# Varying a nanobody against an Apiospora EthD domain-containing protein

The starting design is a nanobody that sits against a helical stretch and an adjoining loop of an EthD domain-containing protein from Apiospora.

Target: MPAVAFAAYPKGAQMNLEYYQTKHVPWVFGLWQPYAKAYRLLQGGADSPYEVIIEIDLDHADDLAKANAQLTPEQAQAMQDDLANYSQKPPVFWVTDVVKTGSNSSTA

Starting nanobody: QLQLVESGGGLVQAGGSMRLSCAASGSVRFSRVGWHRQAPGKQRELVAAIEWDSTEYDDSVKGRFTISRDNTKNTVYLQMNSLKVEDTAVYYCARRFPDQPVKTYWGQGTQVTVSS

Modelled complex:
Amino acid sequence: MPAVAFAAYPKGAQMNLEYYQTKHVPWVFGLWQPYAKAYRLLQGGADSPYEVIIEIDLDHADDLAKANAQLTPEQAQAMQDDLANYSQKPPVFWVTDVVKTGSNSSTA
Amino acid sequence: QLQLVESGGGLVQAGGSMRLSCAASGSVRFSRVGWHRQAPGKQRELVAAIEWDSTEYDDSVKGRFTISRDNTKNTVYLQMNSLKVEDTAVYYCARRFPDQPVKTYWGQGTQVTVSS
């Protein structure tokens, strides 16, 4: 069953979005191959409890755990260390199953 | 290289104080860091944990032990006051990262012995 992983940074994270989208995300997405299939980077509106959310498409809900398990200890620490370069707060992280997808587009 | 190194253990008189240190090779700012202890013949148990802005304590140590973090030194401390003979154990530092859920990283442990 296809799945989506979410990392959501709360309001007050004071995200360096340029660094996040140009440095951190491409790097981590590469480390998570072949499991991470695509991502959408979302910026929260005024009423959102989250400043930034990233959605990561997976073939299976367990795939991100597998992606993280393949990291060396050095890679795991480097990912943790990089948080301070773009956020003042840790993300909330979870995975969901995709039950159904719909579209009104001819490209769907 | 992903190392947790405990220090500060040793022998102390009952009613005394001791501070344990857990030094990490990288940032501890966002991770969950906990102190666990294992007394002879007992299972390892959580003593205290710090996770971002929150602290947690086992009931047996509340009011006596304080966990804290120094992000500039990548070190987590356990201040232990009013020590009892029952606090005698090997104390282990442990950490988890917020985006790497199933993996717990453990130190090698430091002995704390409280004499009457």

Residues are numbered sequentially along each chain, not by an antibody scheme. The binder's Phe30 (CDR1) and Trp52 (CDR2) meet the target loop at Lys89 and Pro90, while CDR3 lies along the target's helical residues from Asn68 to Gln80. All structures and binding effects here are a structure prediction model's judgments, not measurements. Each variant is made from, and compared with, the incumbent: the best design so far.

## Q100N

Binder Gln100, in CDR3, rests against target Asn68 and Ala76 and hydrogen-bonds to the Ala76 backbone. What does a shorter amide do?

Prediction: A loss in modelled binding. The variant cannot be placed with confidence, perhaps because asparagine falls short of the target backbone.

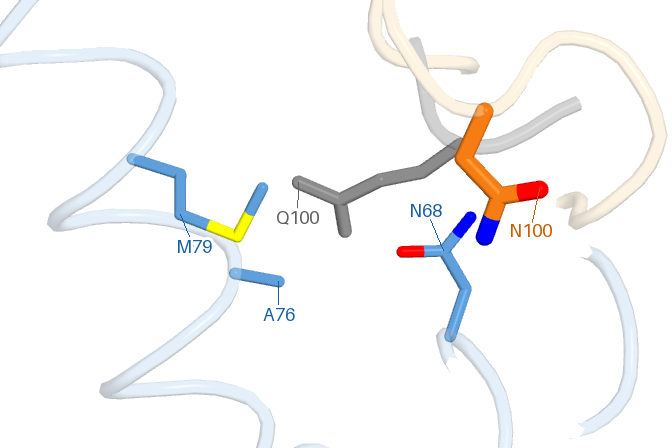
Q100N beside target Asn68, Ala76 and Met79, with the old side chain gray, the new one orange and target residues blue. Throughout, dashed lines are the polar contacts of just the one model drawn; the text counts only contacts that most of the models share.

## R29Y

Binder Arg29, in CDR1, only grazes target Gln88. How does tyrosine fare?

Prediction: The modelled interface deteriorates sharply, leaving no reliable pose. Arginine's faint contact does not explain so large an effect.

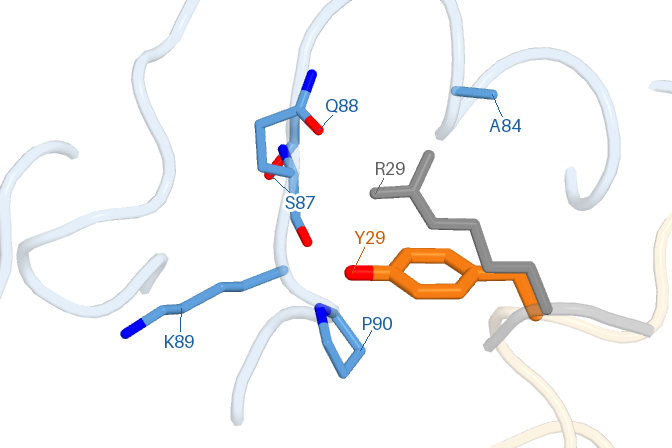
R29Y laid onto the earlier design's pose, near target Ser87, Gln88 and Lys89.

## F30Q

Binder Phe30 nestles among target Leu83, Ala84, Gln88, Lys89 and Pro90. What happens when an amide replaces the ring?

Prediction: A large predicted loss, with the binder's placement uncertain. Glutamine probably cannot match the broad nonpolar face that covers this patch.

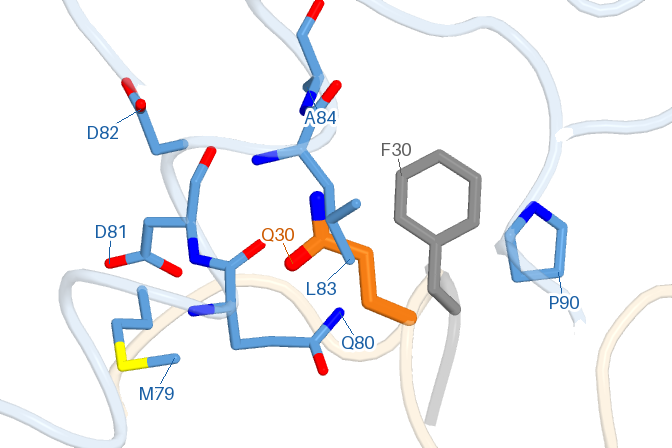
F30Q laid onto the earlier design's pose, near target Leu83, Ala84 and Pro90.

## D99F

Binder Asp99, in CDR3, touches target Met79 and hydrogen-bonds through its backbone to Asn68. What comes of trading charge for an aromatic ring?

Prediction: Modelled affinity is about unchanged, so the starting design stays. Phe99 keeps both contacts and adds target Leu83, Pro91 and Phe93, but binder Gln100 loses its hold on Ala76. These effects may cancel.

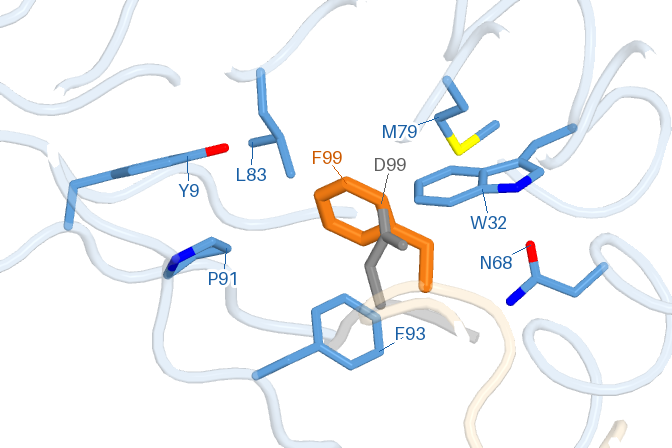
D99F among target Met79, Leu83, Pro91 and Phe93.

## F30H

Binder Phe30 bridges target Leu83 and Ala84 and the loop around Pro90. How does histidine's ring compare?

Prediction: The variant is far less likely to bind, by the model, and finds no dependable pose. Histidine, like glutamine, is polar, which suggests that this site needs hydrophobic bulk.

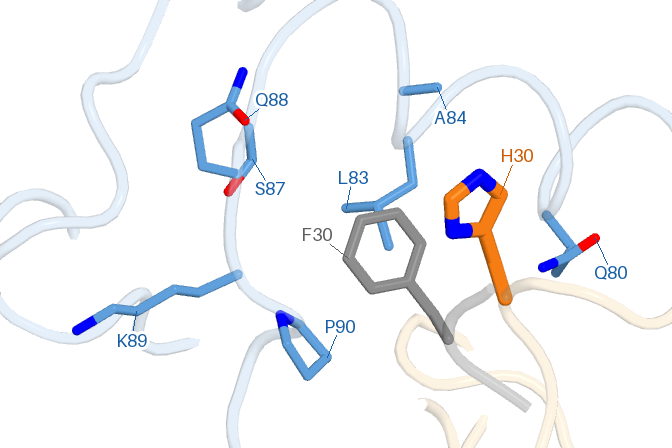
F30H beside target Leu83, Ala84 and Pro90.

## R29T

Binder Arg29 makes only glancing contact with target Gln88. What does small, branched threonine do here?

Prediction: Computed affinity decreases greatly, and the pose is uncertain. With two such different replacements faring alike, arginine's charge or its influence on CDR1 shape may matter, though the contacts show neither.

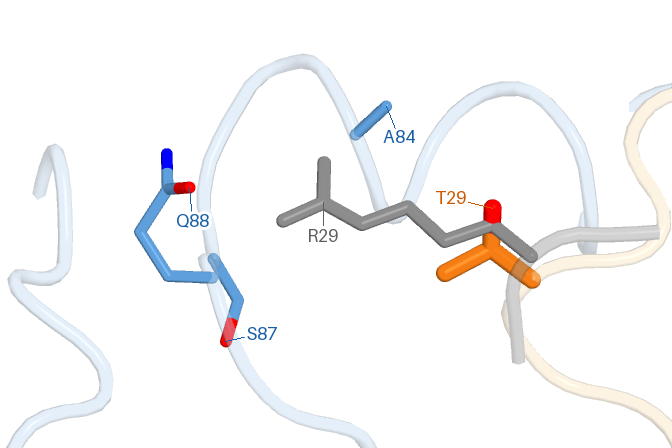
R29T laid onto the earlier design's pose, near target Ala84, Ser87 and Gln88.

## Q100S

Binder Gln100 spans target Asn68 and Ala76, bonding to the latter's backbone. How does a small hydroxyl side chain serve?

Prediction: It underperforms in silico, without a trustworthy pose. Serine and asparagine are both polar but shorter than glutamine, so reach seems important.

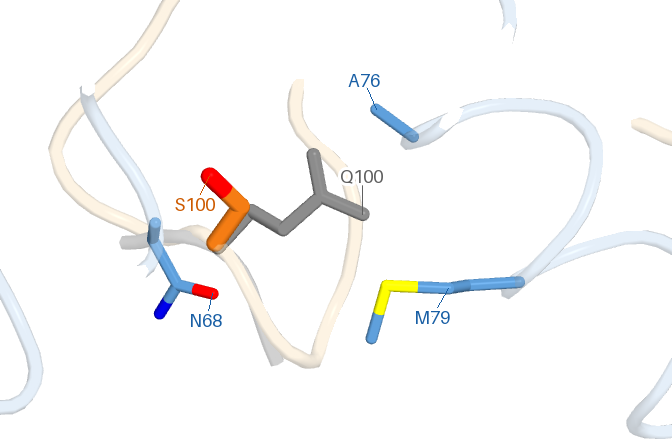
Q100S beside target Asn68, Ala76 and Met79.

## P98V

Binder Pro98, in CDR3, leans on target Pro90. What follows a change to valine?

Prediction: The modelled interface improves, and P98V becomes the incumbent. Val98 contacts target Pro91 and makes a backbone hydrogen bond to Gln80. Removing proline's ring frees the backbone and restores its NH, which may let the loop fit better.

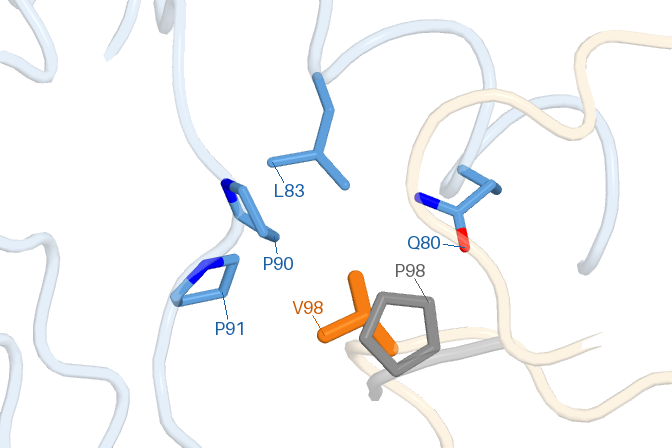
P98V near target Gln80, Pro90 and Pro91.

## V102E

Binder Val102, in CDR3, sits against target Ala65. What does a longer, acidic side chain do?

Prediction: A gain in predicted binding makes P98V/V102E the incumbent. Glu102 still touches Ala65. Elsewhere, binder Leu2 meets target Pro73, Phe30 regains target Ala84, and Asp99 recovers its backbone bond to target Asn68. No salt bridge appears, so the benefit may come indirectly, through the binder's seating.

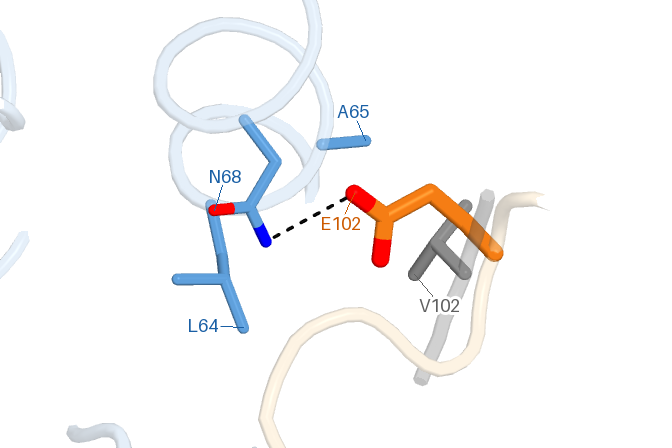
V102E beside target Leu64, Ala65 and Asn68.

## R95H

Binder Arg95, in CDR3, hydrogen-bonds to target Gln77. How does histidine perform?

Prediction: Expected affinity decreases. His95 merely brushes target Gln80, probably being too short to reach Gln77. Binder Ser31 and Asp99 gain contacts, but Leu2 leaves target Pro73 and Gln77, and binder Ser27 loses its bond to target Asp81.

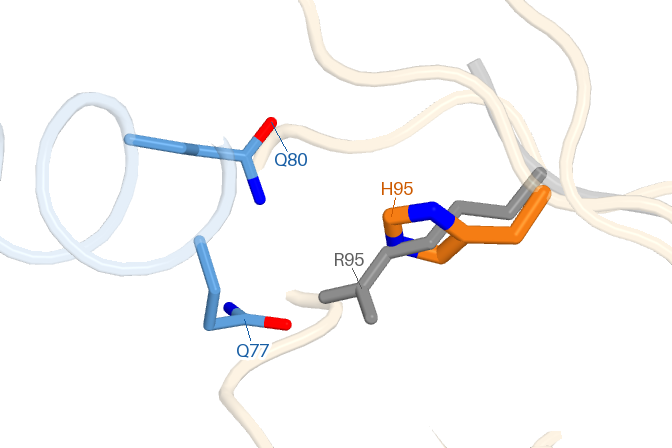
R95H near target Gln77 and Gln80.

## S31D

Binder Ser31, in CDR1, lightly touches target Gln80. What is the effect of aspartate?

Prediction: The modelled interface deteriorates. Asp31 presses against Gln80 and hydrogen-bonds to it, but neighboring Phe30 loses target Ala84. The new bond may not repay the disturbed packing and the cost of partly burying a charge.

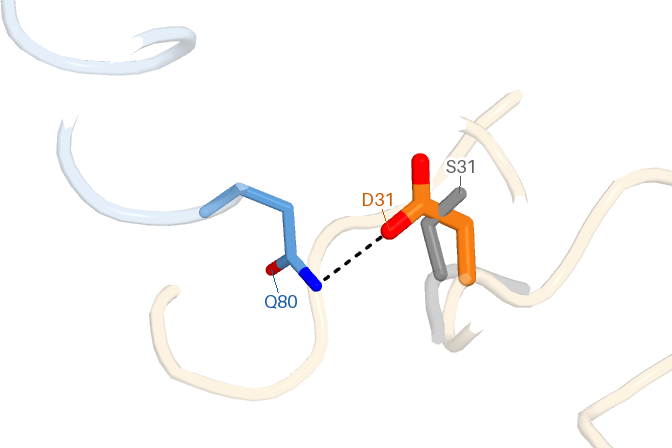
S31D beside target Gln80.

## R95K

Binder Arg95 reaches target Gln77 with a hydrogen bond. How does lysine compare?

Prediction: The two are about level in silico, and arginine stays. Lys95 keeps the bond, binder Gln100 gains target Met79, and binder Leu2 loses its contacts. Taken with histidine's result, this suggests that a long hydrogen-bond donor suffices.

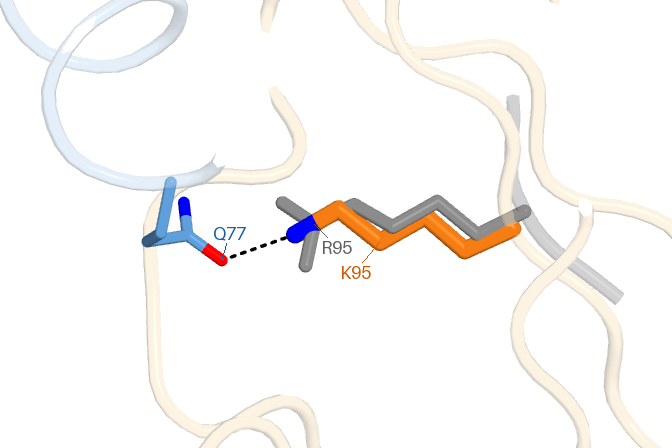
R95K beside target Gln77.

## D99F on P98V/V102E

Binder Asp99 now touches target Phe93, with its backbone bonded to Asn68. What does phenylalanine do in this setting?

Prediction: Computed affinity increases, and P98V/D99F/V102E is the new incumbent. Phe99 keeps those contacts and adds target His24, Met79, Gln80 and Leu83, while binder Ser27, Ser31 and Val98 gain contacts with Gln80. The ring plausibly suits this largely nonpolar pocket. Since it was neutral earlier, the benefit appears to depend on P98V, V102E or both.

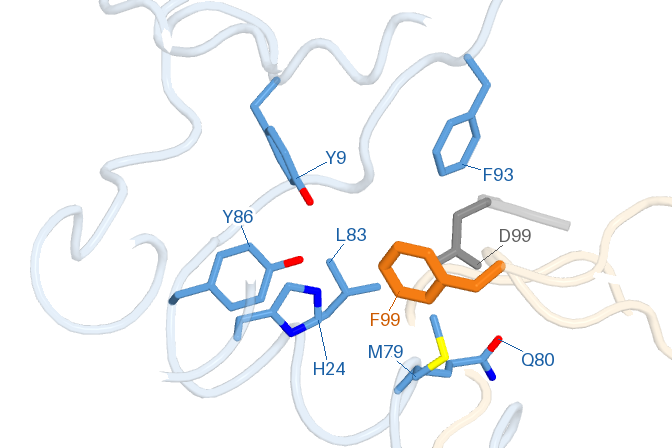
D99F among target His24, Met79, Leu83 and Phe93.

## F97V

Binder Phe97, in CDR3, lies over target Ala76 and Gln77. What happens with a smaller hydrophobic residue?

Prediction: A large loss in modelled binding. Val97 touches target Gln80 instead, and binder Ser27 and Ser31 lose their bonds to that residue. The ring likely both covers the helix and steadies nearby contacts.

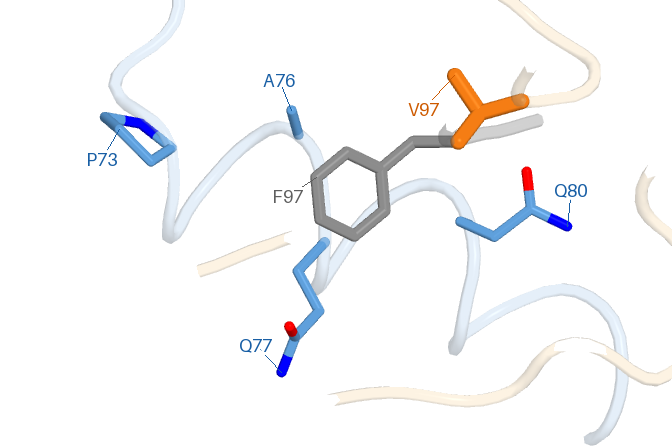
F97V near target Ala76, Gln77 and Gln80.

## F99Y

Binder Phe99 contacts target His24, Met79, Gln80, Leu83 and Phe93. What does an added hydroxyl do?

Prediction: Expected affinity holds roughly steady, so Phe99 remains. Tyr99 hydrogen-bonds to His24 and reaches target Val28 and Trp32, but leaves Gln80 and Leu83. This looks like an even trade.

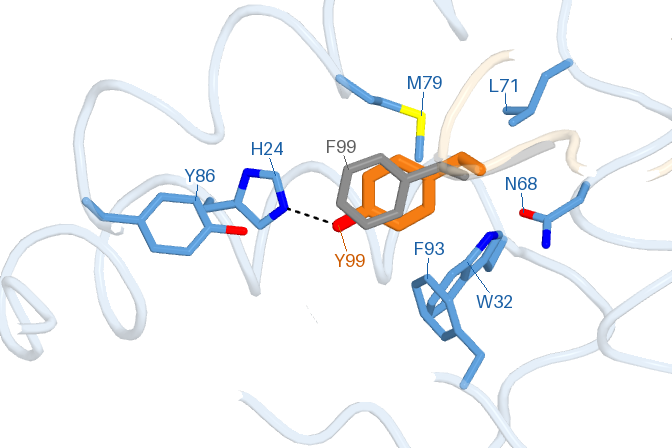
F99Y among target His24, Trp32, Met79 and Phe93.

## Y105F

Binder Tyr105, at the end of CDR3, rests on target Pro73. What does removing its hydroxyl do?

Prediction: The variant is less likely to bind, by the model. Phe105 keeps Pro73, but binder Phe99 loses target His24 and binder Glu102 loses target Ala65. The contacts reveal no direct role for the hydroxyl.

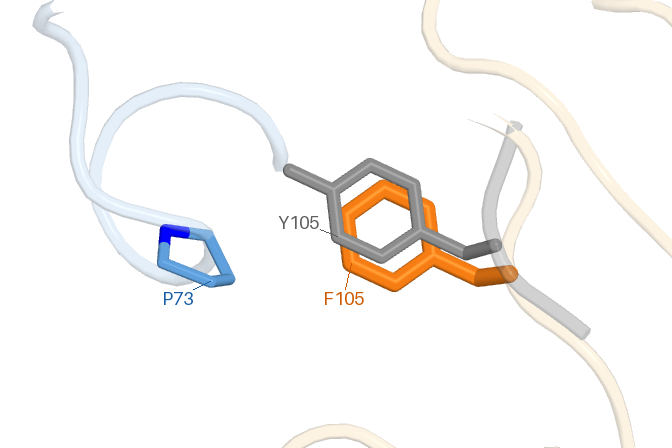
Y105F beside target Pro73.

## Y105P

The ring of binder Tyr105 meets target Pro73. How does proline fare in its place?

Prediction: It underperforms in silico. Pro105 has no lasting target contact, and binder Ser27, Ser31 and Val98 lose contacts with target Gln80, although binder Phe30 and Phe99 gain some packing. Both replacements alter distant contacts, so tyrosine may help position CDR3.

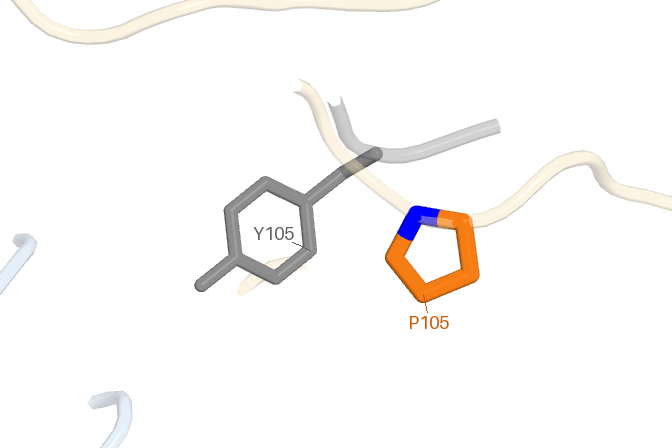
Y105P, with the old binder laid onto the new pose and no target residue close enough to draw.

## E102D

Binder Glu102 lies against target Ala65. What does a shorter acid do?

Prediction: Modelled binding is essentially unchanged, and glutamate stays. Asp102 scarcely reaches Ala65, while binder Ser27 adds packing against target Asp81. Both acids serve, so charge or polarity may count for more than close contact here.

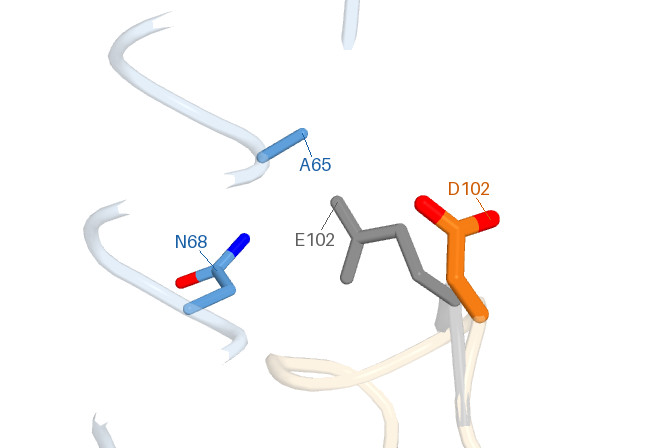
E102D near target Ala65 and Asn68.

## P98V/D99F/V102E

The best design overall carries these three changes and far outperforms the start in silico, with a confidently predicted interface.

Final nanobody: QLQLVESGGGLVQAGGSMRLSCAASGSVRFSRVGWHRQAPGKQRELVAAIEWDSTEYDDSVKGRFTISRDNTKNTVYLQMNSLKVEDTAVYYCARRFVFQPEKTYWGQGTQVTVSS

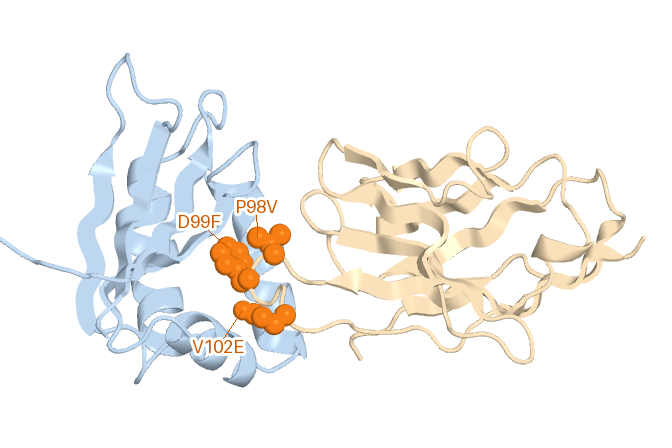
The final complex, with the target pale blue, the binder pale orange and the P98V/D99F/V102E side chains as orange spheres.

## What this target wants from a binder

The predictions favor aromatic side chains at the heart of the interface: binder Phe30 by target Leu83 and Pro90, Phe97 over target Ala76 and Gln77, and phenylalanine or tyrosine at 99 by target His24, Met79 and Phe93. Phenylalanine at 99 pays off once valine occupies 98 and glutamate 102, where aspartate also serves.

Around these rings, the model prefers long polar side chains on the binder: glutamine at 100, arginine or lysine at 95, and arginine at 29, which hydrogen-bonds to target Gln88 in the final design. It also favors keeping Ser31 and Tyr105. It disfavors polar replacements at 30, shorter side chains at 95, 97 or 100, aspartate at 31, and replacing Arg29 simply because its contact looks faint.